# Fitting a Minibinder to PncC

A phenylalanine on one of the target's helices offers its ring to a strand and a helix of the binder at once. The target is nicotinamide-nucleotide amidohydrolase PncC from Flavobacteriales, and the binder is a 75-residue miniprotein. All structures and binding effects here are computed, so experiments might tell a different story.

Target sequence: MNSIELQKKLLEYISKSLMSTDETISIVESVTSGCLQLAFSQMPNASLFYKGGMTAYTILEKVRLLNVDREEAEECNCVSENITEVMALNVAKLFESDWSIATTGYCLPIRNSEYKIFAYFSFAYKGEVILTKKLELHPKTQALNAQLYYTEFILGCFKSEINKMLILK

Starting binder: MILDLEDEEFSPFRPVIFDGVTAQLIEAEDNGDTLTLTFRLRKGDGEWKERELVVESLSELASELAELFQDFIAE

Predicted structure:
Amino acid sequence: MNSIELQKKLLEYISKSLMSTDETISIVESVTSGCLQLAFSQMPNASLFYKGGMTAYTILEKVRLLNVDREEAEECNCVSENITEVMALNVAKLFESDWSIATTGYCLPIRNSEYKIFAYFSFAYKGEVILTKKLELHPKTQALNAQLYYTEFILGCFKSEINKMLILK
Amino acid sequence: MILDLEDEEFSPFRPVIFDGVTAQLIEAEDNGDTLTLTFRLRKGDGEWKERELVVESLSELASELAELFQDFIAE
């Protein structure tokens, strides 16, 4: 049995980076279903920067809680760049955080995903989307591994975006 | 020791696609304390270029691959 194990160095780096600027972050996830939230809760001194997060799993909850457009969500099964960006912007408003991360996608190769597995993720900073990207994994990826790979990859990209902001300051 | 890429643990990376770049694991070598992973990457339908990652465990691979993609895209 494999334990869920996140890269300690990466978590420490993100923690130090957020504390160095005295900035906060909130999380909203769908496909990763709590893995990103777990990662942030594992970071040293998380209470100083991690405002909290949510898993918005269904269309209705994304519409109700995050103001996702219902018609758009039904057309794409909640998996699109725009929906991910809306989730990022609105979770940051809900938690009043400087940063946010949002993700939605597929960890099973189903008909709706055209038998592919992929996730969109988006970073928002101070009310603006700064990055929205798509990561696609091989469809033979076991579902839990896909969730963990999405989580670690997104955190790696987040480290890079924080570094860009630190250099500019 | 050269590892068997048909092993299920490597299937997620044959291929991985991010930001218009395809990365495909083509060789994995177990050095005892580290793993050396050779990827080939290309933008769109362009030429393949090879890059290596050295990690202490597969748990580092996703975040290290994220950095590799970003460096490759910036070239």

That phenylalanine is target F153. The binder's first strand runs beside the target strand carrying K133 to L137, and its first helix meets the target loop that follows. Its second helix lies against the target helix bearing Y149, F153 and S160.

Each design alters the current lead, initially the starting binder, and is compared with it. Substituted positions always belong to the binder.

## 1. Positions 18 and 67

Binder F18, on the first strand, nestles among target F121, K133, L135 and F153, while E67, on the second helix, forms a salt bridge with target K159. What follows from F to M at position 18 and E to D at position 67?

Prediction: The design is far inferior by the score. M18 loses target L135 and the shorter D67 loses the salt bridge. Methionine may fill the hydrophobic patch less well, though either substitution could contribute.

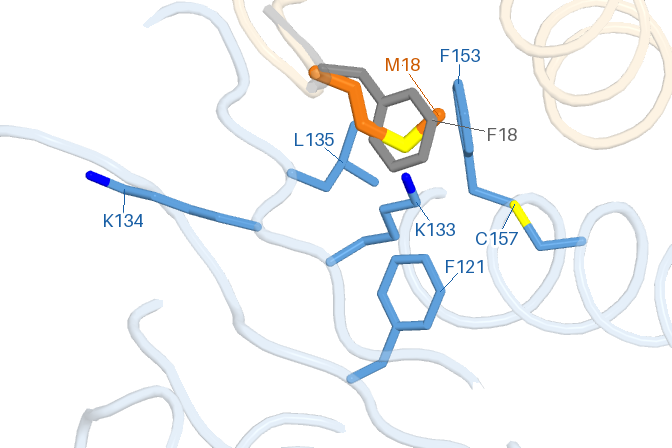
F to M at position 18, with the old side chain gray, the new one orange, and target residues including L135 and F153 blue. The close-ups each come from a single predicted structure, whose polar contacts are dashed; the text goes by what most predictions agree on, which may be fewer bonds.

## 2. Positions 14 and 62

On the first helix, binder R14 grazes target H138; on the second, A62 rests against target Y149, E152 and F153. How do R to M at position 14 and A to R at position 62 fare?

Prediction: Together they are predicted to diminish binding. M14 remains peripheral, and R62 exchanges target F153 for L148. A charge may sit poorly on this largely aromatic surface, but its effect is not isolated.

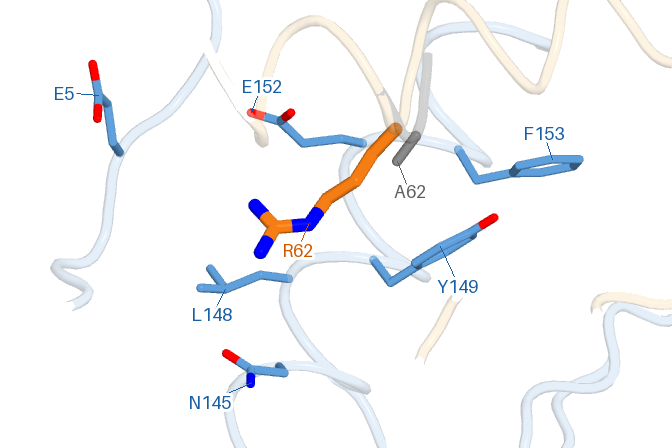
A to R at position 62, beside target L148, Y149, E152 and F153.

## 3. Positions 14 and 64

Binder R14 and second-helix E64 only brush target H138 and Q7, respectively. What about R to D at position 14 with E to D at position 64?

Prediction: This design is predicted to bind more weakly. D14 settles against target H138, but binder P12 and F13 lose target Y149, and P12 also leaves target T141. Aspartate suits helices poorly and may unsettle this one.

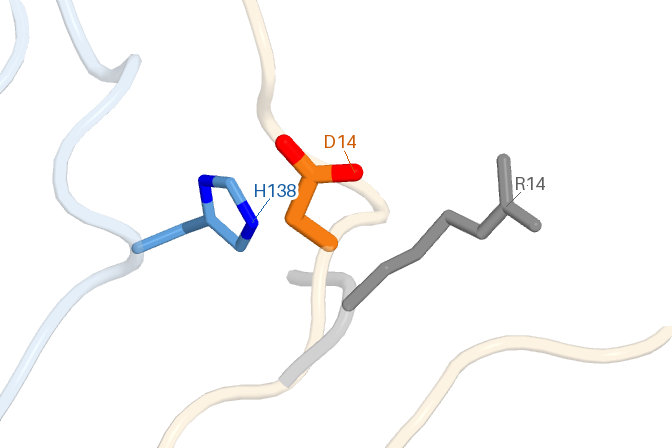
R to D at position 14, beside target H138.

## 4. Position 19

Binder D19, in the loop after the first strand, lies against target K133 and forms a salt bridge with it. What does D to L at position 19 do?

Prediction: It is predicted to diminish binding sharply, and the binder can no longer be placed reliably. Leucine is similar in size but uncharged, suggesting that the charge pair helps anchor the strand.

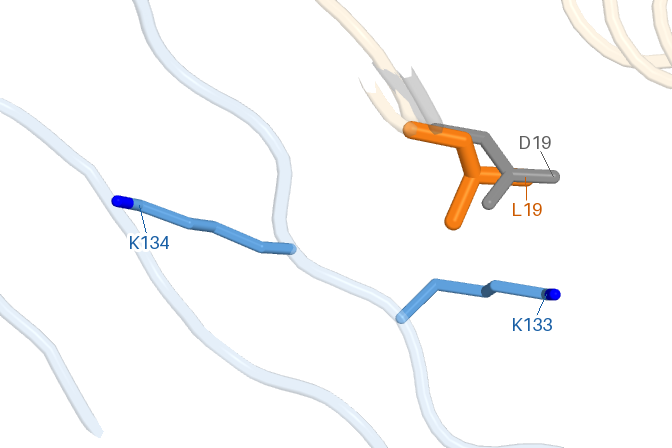
D to L at position 19, near target K133 and K134.

## 5. Position 64

Binder E64 hardly reaches target Q7. What happens when E to Q at position 64 removes its charge?

Prediction: The score is essentially unchanged, and the starting binder remains the current lead. Q64 has no lasting target contact, so this charge probably matters little.

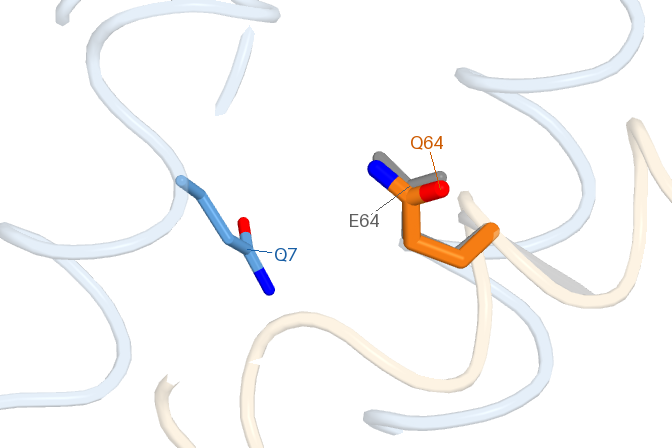
E to Q at position 64, with target Q7.

## 6. Positions 13 and 15

Binder F13, in the first helix, leans on target Y149. Loop residue P15 touches target H138, and their backbones share a hydrogen bond. What comes of F to L at position 13 and P to L at position 15?

Prediction: The pair is predicted to boost binding, and both substitutions enter the current lead. The leucines preserve the old contacts, while binder R14 now rests on target H138. Replacing rigid proline may let the loop settle, although L13 could equally contribute.

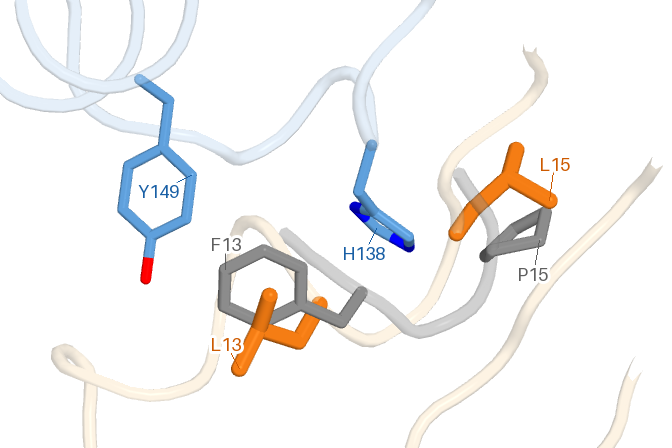
P to L at position 15 and F to L at position 13, with target H138 and Y149.

## 7. Positions 18 and 66

Binder F18 occupies its hydrophobic patch, and A66, on the second helix, faces target F153 and G156. How does F to M at position 18 combine with A to R at position 66?

Prediction: The result is inferior by the score. Both new side chains reach target C157, but M18 loses target L135, and binder L65 replaces F69 against target F153. Arginine's bulk may shift the helix, compounding a poorer fit at 18.

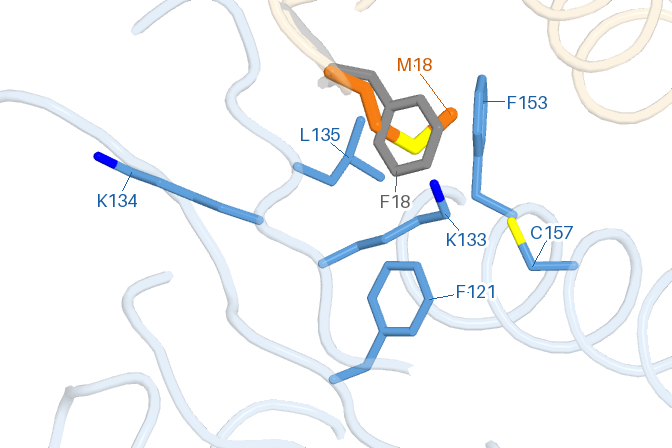
F to M at position 18, among target F121, L135, F153 and C157.

## 8. Position 12

Binder P12, in the first helix, contacts target T141 and Y149. What should we expect from P to A at position 12?

Prediction: Modelled binding holds steady, and the substitution is not kept. A12 touches the same residues, so a small nonpolar side chain seems sufficient.

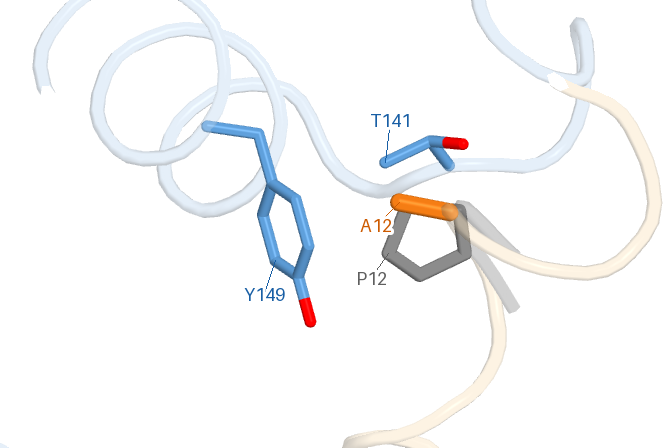
P to A at position 12, with target T141 and Y149.

## 9. Positions 14 and 63

Binder R14 now lies against target H138, while second-helix S63 skims target Q7, L10, E152 and G156. Where do R to F at position 14 and S to T at position 63 take us?

Prediction: The design is predicted to bind more weakly. F14 keeps target H138 and T63 presses on target L10 and G156, but binder A66 loses target G156. Threonine's branch may wedge the helices apart, though losing arginine could also matter.

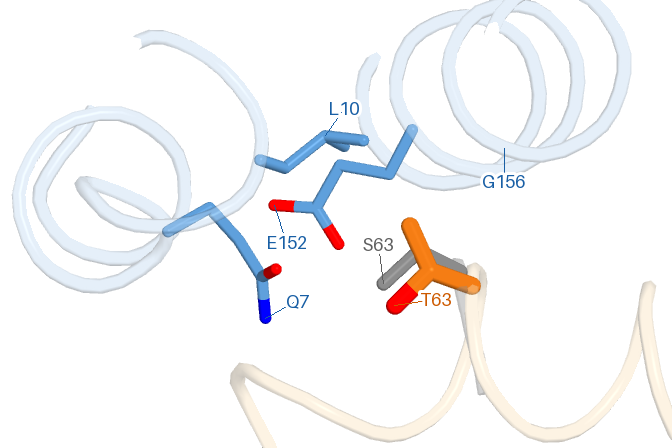
S to T at position 63, with target Q7, L10, E152 and G156.

## 10. Position 13

Binder L13 sits against target Y149. How does an aromatic ring fare here, through L to Y at position 13?

Prediction: Tyrosine is inferior by the score. It still meets target Y149, while binder E8 moves its hydrogen bond from target Q142 to N145. Perhaps the larger side chain nudges the first helix.

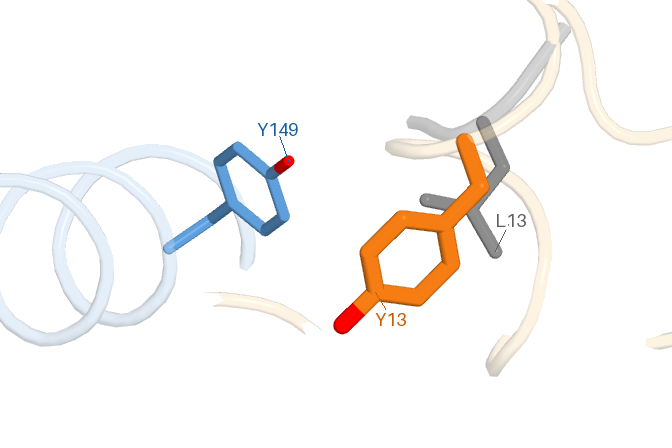
L to Y at position 13, beside target Y149.

## 11. Position 18

Binder F18 spans target F121, K133, L135 and F153. What is the effect of F to N at position 18?

Prediction: This design is predicted to bind far more weakly. N18 makes a hydrogen bond to the backbone of target K134 but retains packing only with target F153. The new bond apparently cannot repay the lost nonpolar contact.

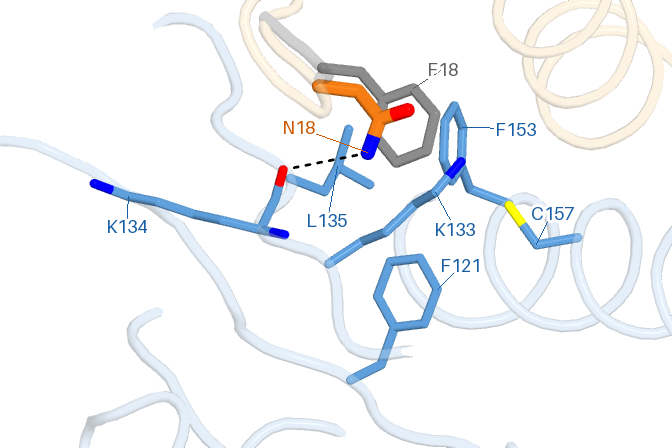
F to N at position 18, with target F121, K134, L135 and F153.

## 12. Positions 18 and 60

Binder F18 covers that same patch, while second-helix E60 just brushes target Q7. What do F to M at position 18 and E to V at position 60 produce?

Prediction: They are predicted to diminish binding. V60 makes firmer contact with target Q7, but M18 again misses target L135. That recurring loss implicates methionine, although it always comes with another substitution.

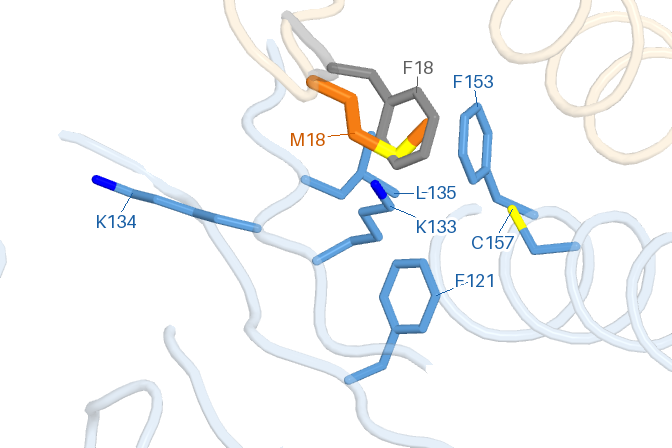
F to M at position 18, near target F121, K133, L135 and F153.

## 13. Position 70

Binder Q70, on the second helix, forms a hydrogen bond with target S160. How does Q to M at position 70 compare?

Prediction: The two are about level by the score, so Q70 stays. M70 lies against target S160, and this packing may stand in for the hydrogen bond.

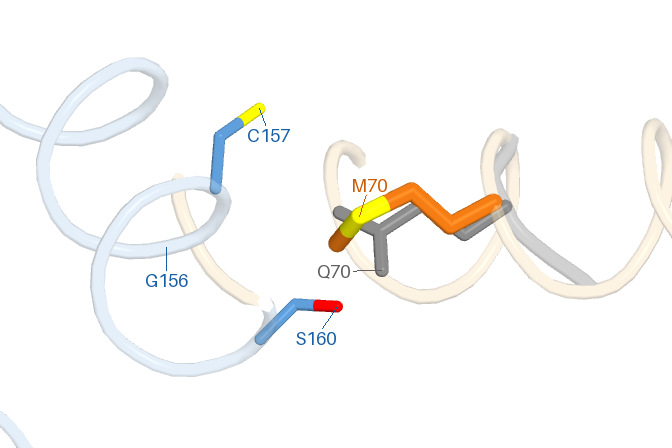
Q to M at position 70, with target G156, C157 and S160.

## 14. Positions 18 and 62

Binder F18 fills the patch beside target F153, and A62 now touches target Y149 and E152. What happens with F to H at position 18 and A to M at position 62?

Prediction: Computed binding is about the same, and neither is kept. H18 contacts target K133 and F153 and hydrogen-bonds to the K134 backbone, giving up F121 and L135. M62 adds target F153, while binder E8, L13 and R14 lose packing. Histidine's ring may partly replace phenylalanine's, or M62 may offset a loss.

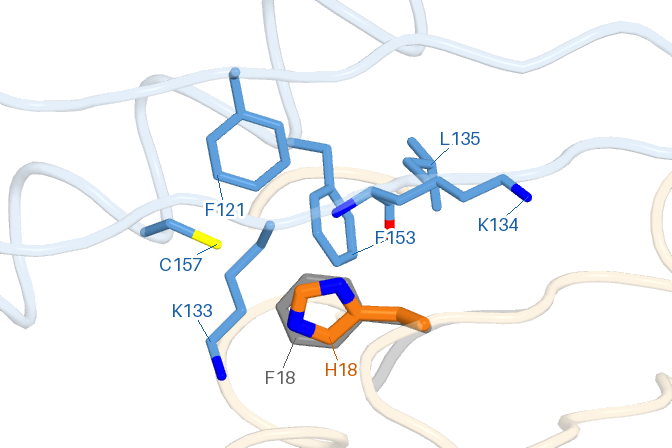
F to H at position 18, with target K133, K134 and F153.

## 15. Positions 17 and 59

Binder I17, on the first strand, touches target E136 and pairs with its backbone. Second-helix S59 grazes target M1, Q7 and E152. What about I to N at position 17 and S to P at position 59?

Prediction: The score scarcely moves, and the current lead stands. N17 keeps the old contacts and adds a hydrogen bond to target E136, P59 meets target E5, and binder E56 forms a salt bridge with target K9. These added contacts do not explain the flat result.

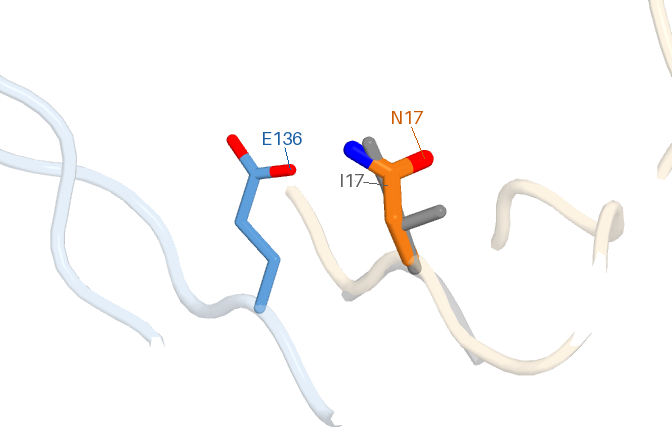
I to N at position 17, beside target E136.

## 16. Position 11

Binder S11, in the first helix, makes a hydrogen bond to the backbone of target K140. What does S to M at position 11 bring?

Prediction: The design is predicted to bind more tightly and becomes the current lead. M11 stretches across target H138, K140 and T141. Covering this loop apparently outweighs losing both the serine's hydrogen bond and one between binder E8 and target Q142.

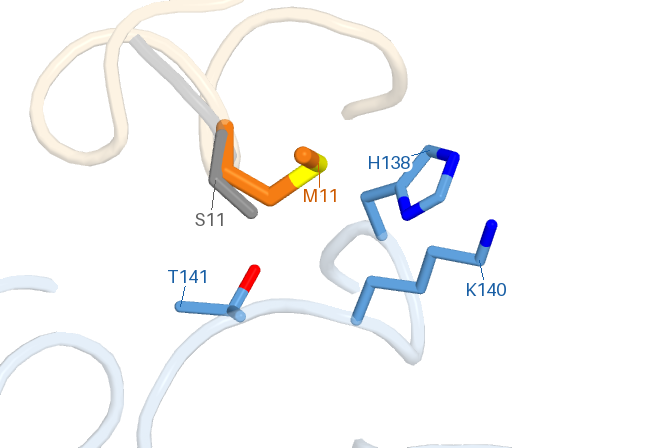
S to M at position 11, with target H138, K140 and T141.

## 17. Positions 8 and 16

Binder E8, in the first helix, rests on target Q142, and V16, in the first strand, on target L137. How do E to P at position 8 and V to T at position 16 fare?

Prediction: They leave expected binding roughly unchanged and are not carried forward. Both new side chains make only glancing contacts, while binder A62 regains target F153, which may compensate.

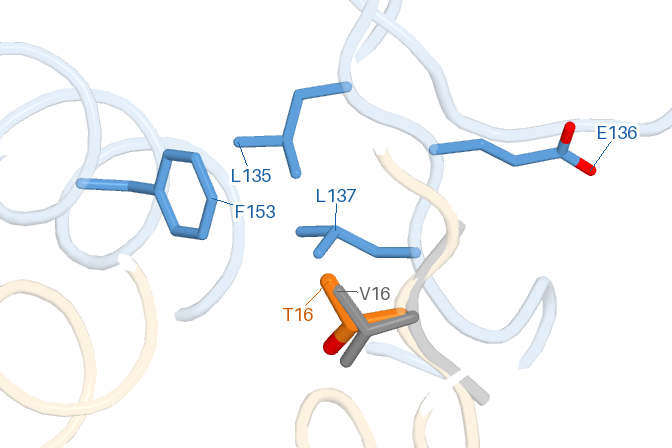
V to T at position 16, with target L135, E136, L137 and F153.

## 18. Positions 62 and 67

Binder A62 contacts target Y149 and E152, and E67 pairs its charge with target K159. What follows from A to W at position 62 and E to Y at position 67?

Prediction: The design is superior by the score and becomes the current lead. W62 keeps alanine's partners and adds target L137, while Y67 trades the salt bridge for contact with target G156. Binder L13, V16 and A66 lose target Y149, L137 and G156, respectively. The large rings plausibly take over that surface, though neither can be credited alone.

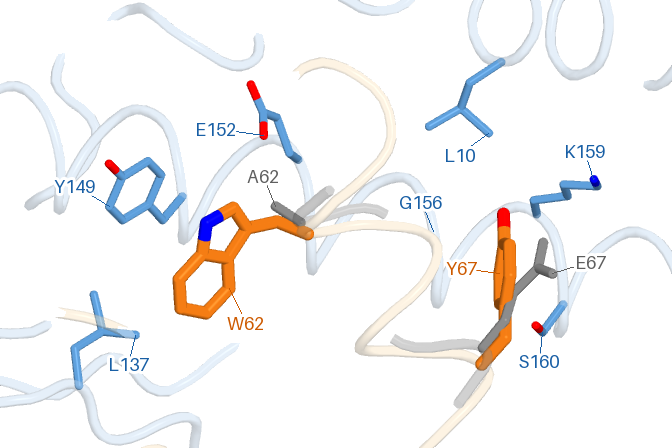
A to W at position 62 and E to Y at position 67, with target L137, Y149, E152, G156 and K159.

## What the target wants

The best design overall is design 18, which carries M11, L13, L15, W62 and Y67. It is predicted to bind far more tightly than the starting binder, with a confidently modelled interface.

Final binder: MILDLEDEEFMPLRLVIFDGVTAQLIEAEDNGDTLTLTFRLRKGDGEWKERELVVESLSELWSELAYLFQDFIAE

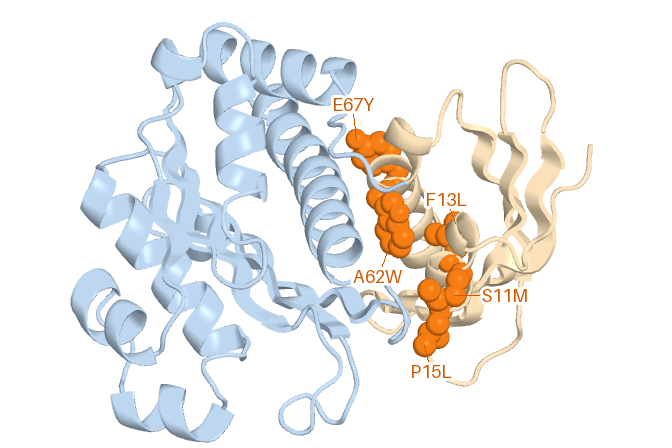
The final complex, with the target pale blue, the binder pale orange and side chains that differ from the start as orange spheres.

Along the target strand, the predictions favor phenylalanine at binder position 18, covering target F121, L135 and F153, next to aspartate at 19 for target K133. Backbone hydrogen bonds from positions 15 and 17 to target H138 and E136 survive the side-chain substitutions tried there.

At the target loop, they favor a long nonpolar methionine at 11, a small residue at 12, and the leucine pair at 13 and 15. Against the target helix, they favor tryptophan at 62 together with tyrosine at 67, while binder A66 and F69 cover target F153. Position 70 accepts glutamine or methionine.

The predictions argue most clearly against asparagine at 18, leucine at 19 and tyrosine at 13. Methionine at 18, arginine at 62 or 66, threonine at 63, aspartate at 67 and replacements for R14 also look unfavorable, though that evidence comes only from paired substitutions.